Mutating a nanobody against a Nocardia DUF7683 protein

Our target is a DUF7683 domain-containing protein from Nocardia: MRLVVTVFDNASAGLVEEVDVTAVGHESAAELLGVPFENLVYVQPLNSEQVSEISRRTGIALTVDTDKRSYFLEGQAEFPGETWPPVDADE

Our starting nanobody, numbered sequentially along its chain, is: DVQLVESGGGVVQPGGSLRLSCVASGYTSSLYVTGWYRQAPGKEREKVAHILRSGFTFYADSAKGRFTISRDESKNTVYLQMNSLRPEDTAAYYCRADNGLEKKEYWGQGTLVTVSS

Predicted structure:
Amino acid sequence: MRLVVTVFDNASAGLVEEVDVTAVGHESAAELLGVPFENLVYVQPLNSEQVSEISRRTGIALTVDTDKRSYFLEGQAEFPGETWPPVDADE
Amino acid sequence: DVQLVESGGGVVQPGGSLRLSCVASGYTSSLYVTGWYRQAPGKEREKVAHILRSGFTFYADSAKGRFTISRDESKNTVYLQMNSLRPEDTAAYYCRADNGLEKKEYWGQGTLVTVSS
């Protein structure tokens, strides 16, 4: 499962950036967000401190400007055989 | 999939108020933004407001100061409180929600708002 930080413009709601942060580690990410591991497949809003910590742990530069941008973490399938509910999963 | 159902439209006099509701069901945990759009007869659909799951809100110029968008996470519901309504606010109002990485958009059926004396 990939872990991706998605960055959206607050005014347009447009996607600005997608950053692969899988290197942060799935257990590490769940701990940082305070959610069960299985919830990483759902869109998780990130505050500025969490974005900065992901940047620190991965070494990937992430600019934090929560006045203009919203940041989310979500997991996604890396390959076709992975059992990820794509778009038609029941809930 | 996600289903969106709007409600709260109706007929109101100028200066009146209405609260629109958009209830989301299905795979709603993948949605990152919900917004309200409107389309008056003979006009193009236009954004009225949106709210991101981060809590950030945006308003079109025509809505600022009169309309308030809000979200009740426990009910999977987004509201549009419309105050000081004017005849030019008459339109079909539509709820839209967007999935993040799959870039999939969902629309409701619309709810009609008529502002007239």

Every structure and every effect on binding here is a computer prediction, and none has been measured.

We begin with L52F+S54T+L101I, which is predicted to bind better than the start. In CDR2, L52 lay against the target's N10, while the larger F52 also reaches F8, A13, S70 and F72. T54 keeps the serine's hydrogen bond to target S70 and adds packing on P45 and F72. In CDR3, I101 keeps target E74 and Q76 but lets go of V4 and T6. The fuller CDR2 packing is the likely benefit, though we cannot separate the mutations. This becomes the working design.

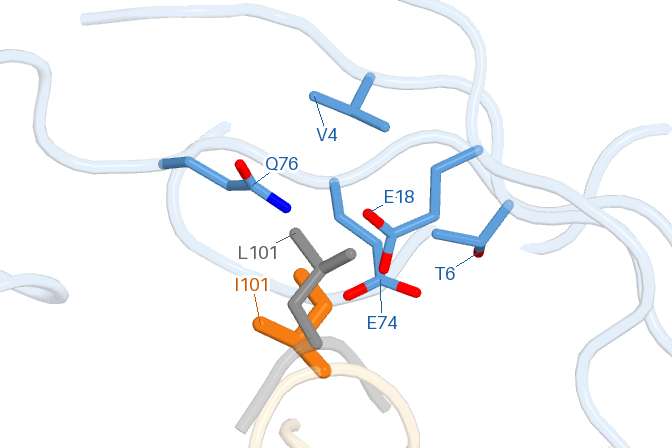
L101I near target V4, T6, E74 and Q76, with the old side chain gray, the new one orange and the target's residues blue. Only one of the repeated predictions is pictured each time, with dashes for its possible hydrogen bonds; the discussion ignores those that don't recur across predictions.

With Y27N+Y32F+G100Q, predicted affinity falls. In CDR1, position 27 loses its contact with target D90, while F32 sits against F8 and F72 as the tyrosine did. Q100 in CDR3 leans on target F8, which glycine only grazed. Removing the tyrosine ring at 27 or the hydroxyl at 32 may outweigh that gain, and we keep the working design.

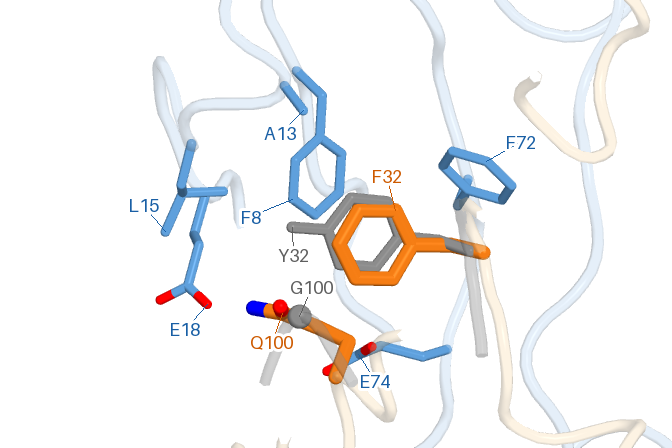
Y32F and G100Q near target F8, A13, F72 and E74.

S29I+F52Q+F58H is predicted to bind far worse. The model cannot place it reliably, so we reason from the old contacts. S29 in CDR1 lay against target Y42 and made a backbone hydrogen bond with V43, and F58 in CDR2 covered A11. Trading F52 for a flexible, polar glutamine plausibly gives up its packing with the target's F8 and F72 rings.

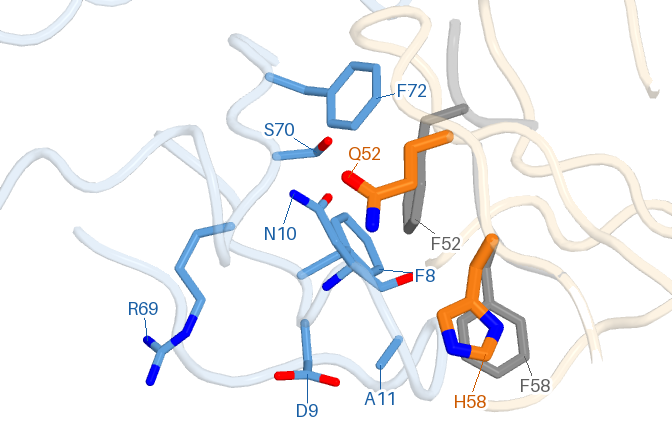
F52Q and F58H laid onto the earlier pose, near target F8, N10, A11 and F72.

Predicted affinity also drops sharply for S29V+F56H+I101L, and no dependable complex emerges. Histidine replaces the CDR2 phenylalanine resting on target N10, and position 101, beside E74 and Q76, returns to its starting leucine. Valine, like isoleucine, branches close to the backbone, which might disturb position 29's hydrogen bond with target V43.

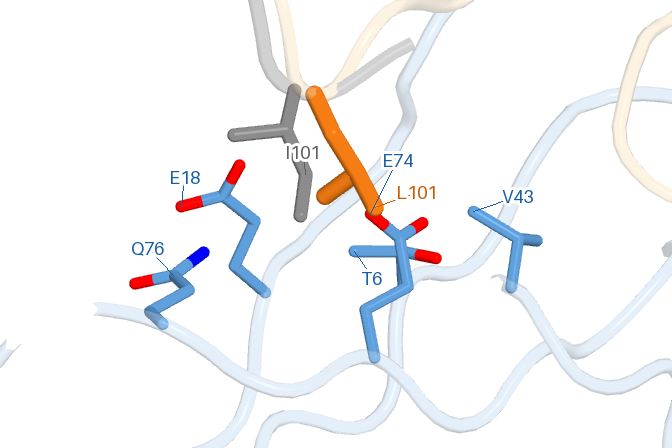
I101L laid onto the earlier pose, near target E74 and Q76.

Next comes Y27N+F52H+R53Y, predicted to bind much worse and left without a convincing pose. Besides shortening Y27, it replaces R53 in CDR2, which hydrogen-bonded to the backbone of target V43 and lay against F72. Histidine keeps a ring at 52, but a smaller, more polar one, perhaps a poor match for target F8 and F72.

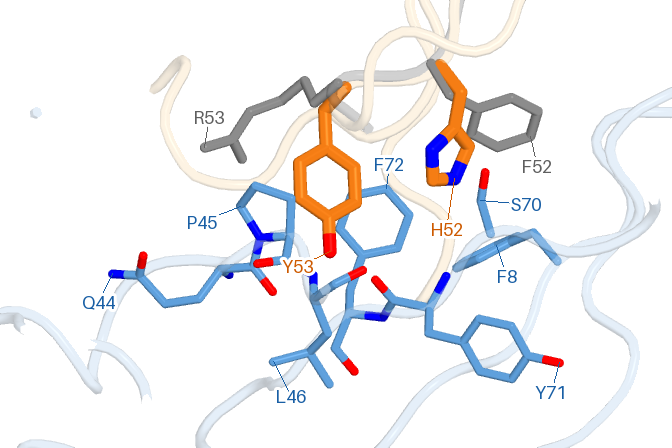
F52H and R53Y laid onto the earlier pose, near target F8, P45, S70 and F72.

Now take F52V alone. Predicted affinity falls steeply, the binding mode becomes uncertain, and here we can blame one position. Valine is hydrophobic, but probably too short to span the target's F8, N10, A13, S70 and F72. Greasiness without reach seems insufficient, so F52 stays.

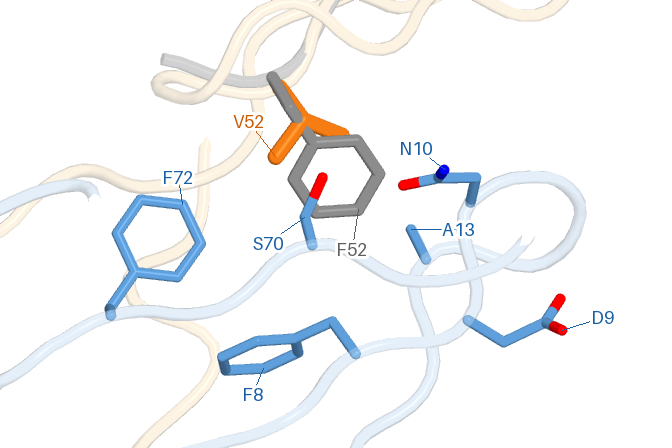
F52V laid onto the earlier pose, near target F8, N10, A13, S70 and F72.

T54L+F56H+K103L is predicted to bind far worse, with no trustworthy placement. Leucine at 54 cannot make threonine's hydrogen bond to target S70, and may crowd P45 and F72. K103 in CDR3 only brushed target L15. F56H has now appeared in two sharp declines, but never alone.

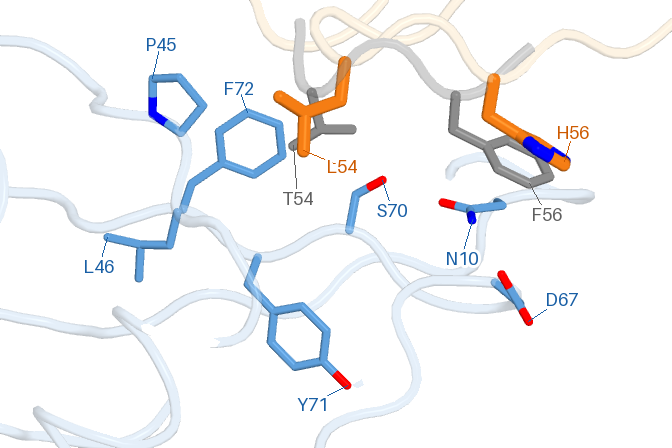
T54L and F56H near target N10, P45, S70 and F72.

For F56A+G100L, predicted affinity rises. Alanine still touches target N10, so the ring at 56 looks dispensable. Where G100 offered almost nothing, leucine settles against target T6, F8, V43 and E74, and neighbouring I101 picks up V43, although Y27 loses D90. Covering this partly hydrophobic surface probably helps, and both mutations enter the working design.

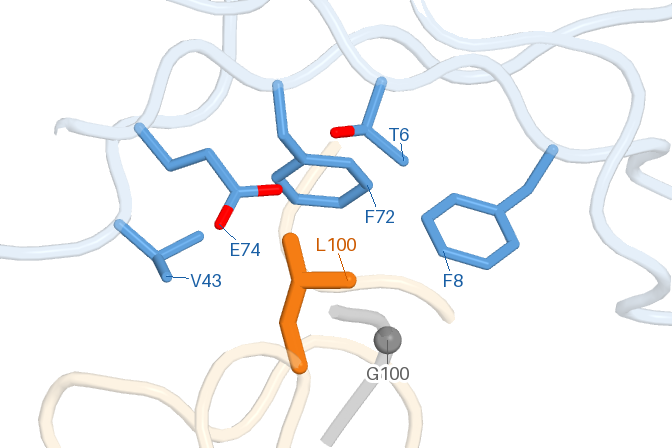
G100L near target T6, F8, V43 and E74.

H50V+R53Y+F58Y is predicted to bind much worse, and the model finds no firm arrangement. H50 in CDR2 hydrogen-bonded to the backbone of target N10, which a valine side chain cannot do. R53's bond to target V43 is also at stake, and the ring over A11 gains a hydroxyl. Any of these could contribute.

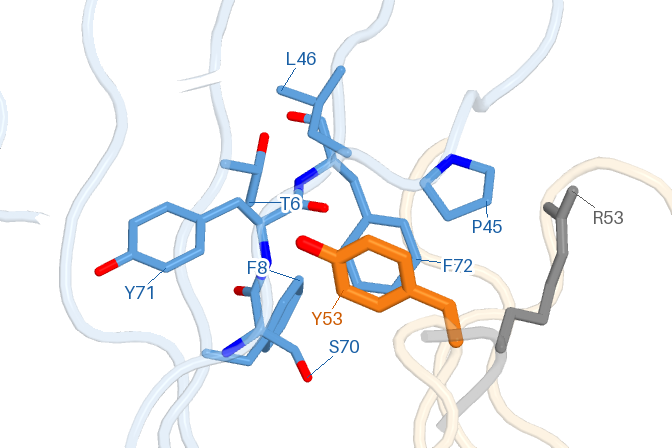
R53Y laid onto the earlier pose, near target P45, S70 and F72.

S29V+Y32I+F58I likewise brings a large fall in predicted affinity and an unresolved complex. Position 29 again becomes branched beside target Y42. Isoleucines replace the rings that lay against target F8 and F72 at position 32 and against A11 at 58, and may cover those surfaces less well.

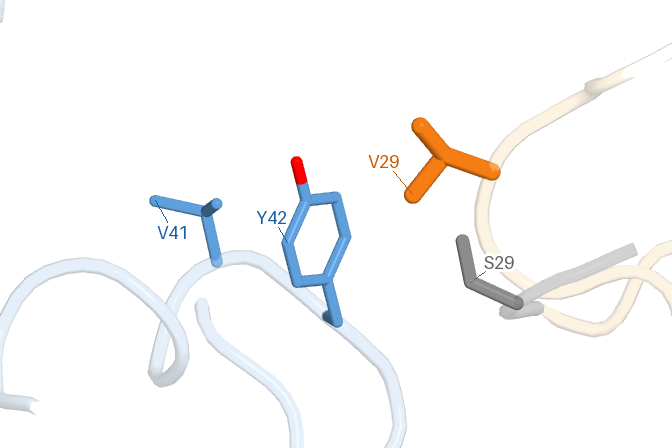
S29V laid onto the earlier pose, near target V41 and Y42.

The single mutation L100N is predicted to bind better. Asparagine gives up leucine's packing on target T6, V43 and E74, but keeps F8 and hydrogen-bonds to E18. Elsewhere, Y27 gains target P85, and I101 exchanges V43 for W84. A hydrogen-bond donor apparently suits this spot, where acidic residues border an aromatic one. We carry N100 forward.

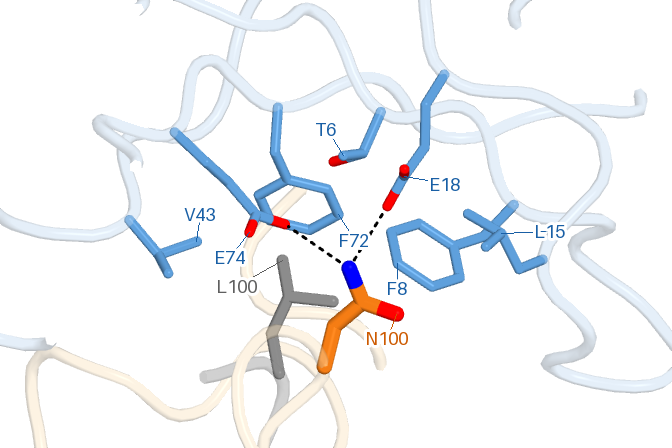
L100N near target T6, F8, E18, V43 and E74.

With Y27N+S29E+R53Y, predicted affinity rises again. N27 gives up target Y42 and P85, and Y53 loses arginine's hydrogen bond to V43, only skimming P45 and F72. E29 preserves both the Y42 packing and the backbone bond with V43. I101 leaves target W84, while K103 forms a salt bridge with E18. That bridge may help, but the contacts explain the gain poorly. This is our new working design, although Y27N and R53Y both appeared in earlier declines.

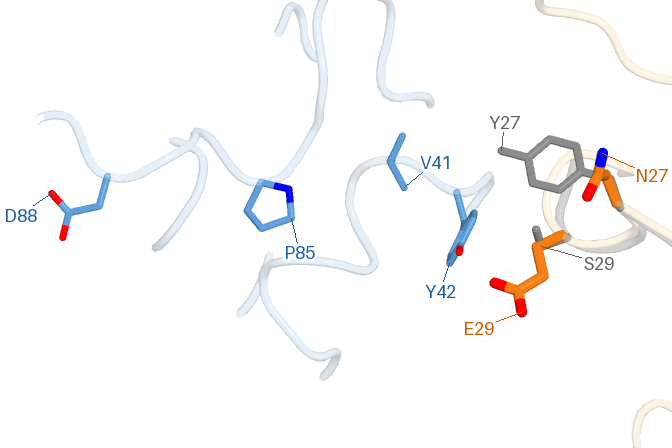
Y27N and S29E near target V41, Y42 and P85.

Y32H+Y53R+N100L is predicted to bind better still. H32 keeps tyrosine's contacts with target F8 and F72, adds V43 and E74, and hydrogen-bonds to E74. The restored R53 regains the V43 backbone. L100 gives up asparagine's bonds to target E18 and E74 and rests on F8 and A13. I101 shifts from E74 onto T6, F8 and L15, while K103's salt bridge and H50's contact with A13 disappear. Perhaps leucine suits 100 now because histidine satisfies E74, though no variant tests that. We adopt all three.

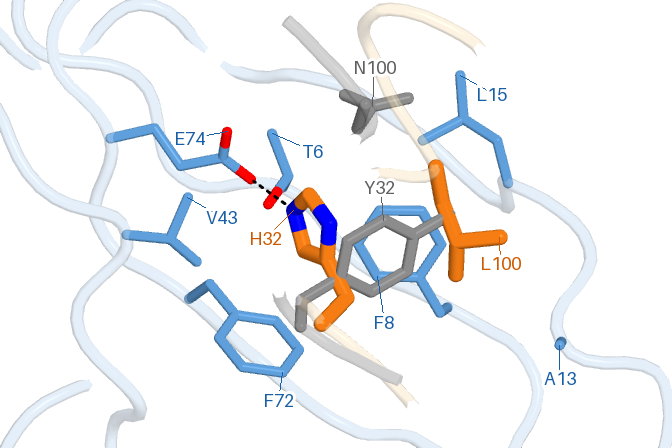
Y32H and N100L near target F8, A13, V43, F72 and E74.

Predicted affinity falls with S30R+H50S+A56Y. In CDR1, S30 hardly met target V43, whereas arginine bonds to the V41 backbone and lies against Y42 and P85. Y56 touches target N10, as alanine did. Serine at 50, however, loses the hydrogen bond to N10's backbone, plausibly because it is too short. New contacts alone do not ensure a gain, and the working design stands.

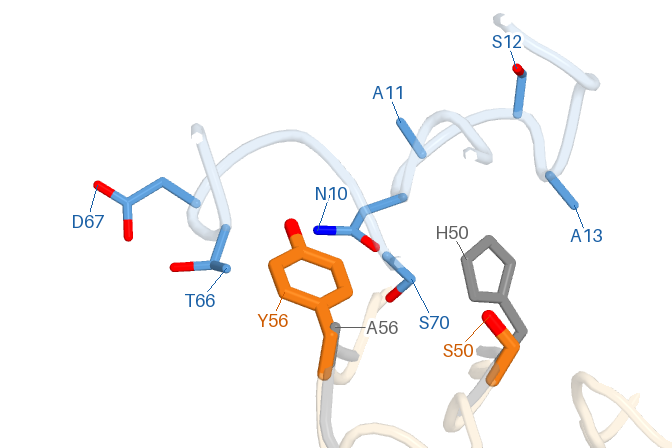
A56Y and H50S near target N10, A11, S12 and A13.

R53Q+F58G+I101P is predicted to bind worse. Q53 rests on target P45 and F72 but lacks the bond to V43, and G58 scarcely reaches A11. P101 moves to V43, abandoning T6, F8, L15 and E18. The binder's S30 and framework K47 gain backbone bonds to target V43 and S12, but E29 loses its bond to V43 and H32 its bond to E74. The rearrangement seems to cost more than it returns.

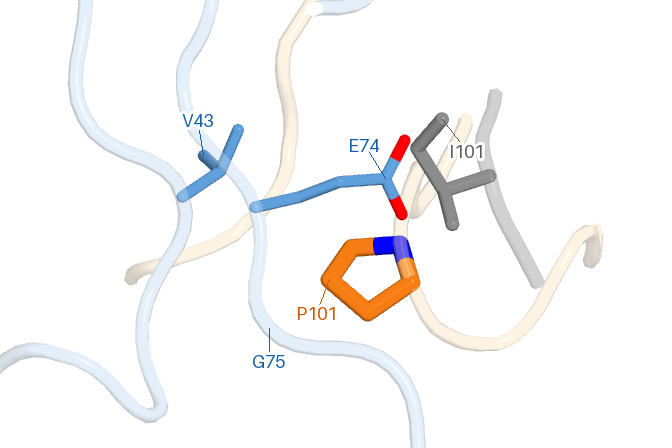
I101P, with the old binder laid onto the new pose, near target V43, E74 and G75.

H32F+H50A+F58Y is predicted to bind far worse, with no credible pose. Phenylalanine cannot supply H32's hydrogen bond to target E74, nor alanine H50's bond to N10, and the ring over A11 again carries a hydroxyl. Losing both polar anchors is a reasonable explanation, though unproven.

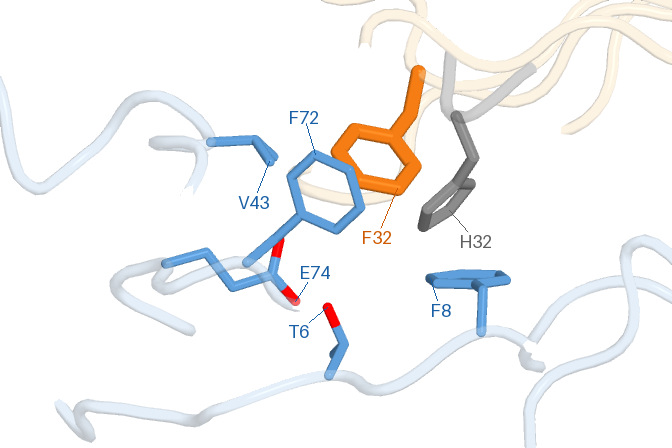
H32F near target F8, V43, F72 and E74.

The best design is therefore the one reached with Y32H+Y53R+N100L. It carries Y27N+S29E+Y32H+L52F+S54T+F56A+G100L+L101I, has a confidently modelled interface, and is predicted to bind far better than the start.

Its sequence is: DVQLVESGGGVVQPGGSLRLSCVASGNTESLHVTGWYRQAPGKEREKVAHIFRTGATFYADSAKGRFTISRDESKNTVYLQMNSLRPEDTAAYYCRADNLIEKKEYWGQGTLVTVSS

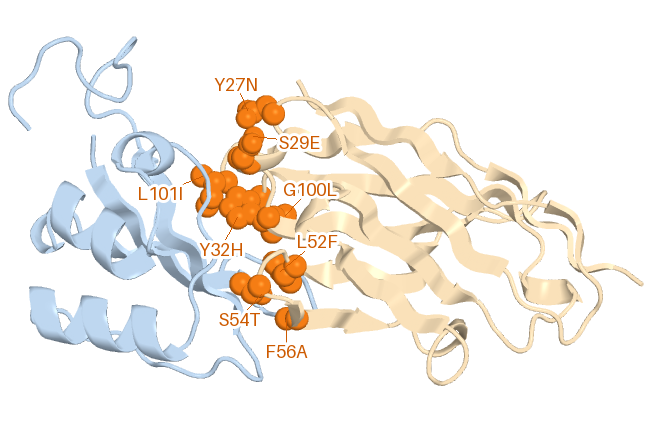
The final complex, with the target pale blue, the binder pale orange and side chains that differ from the start as orange spheres.

So what does this target want? The predictions favor covering its strand residues F8 and F72, above all with a large hydrophobic ring at binder position 52. Histidine at 32 touches the same pair and bonds to target E74. Around them, the favored residues are T54 for packing and a bond to target S70, H50 for the N10 backbone, and F58 over A11. In CDR3, L100 and I101 cover target F8 and its neighbours, although asparagine at 100 was preferred while 32 was tyrosine.

Along the target's Y42 and V43 loop, the predictions favor serine or glutamate at binder position 29 and arginine at 53, with tyrosine tolerated there in one combination. Positions 27 and 56 can do without rings. The clearest thing to avoid is shrinking F52 to valine. Polar residues at 52, valine or isoleucine at 29, histidine at 56, leucine at 54, proline at 101 and replacements of H50 or F58 also accompanied lower predicted affinity, but always alongside other mutations, so those warnings are less certain.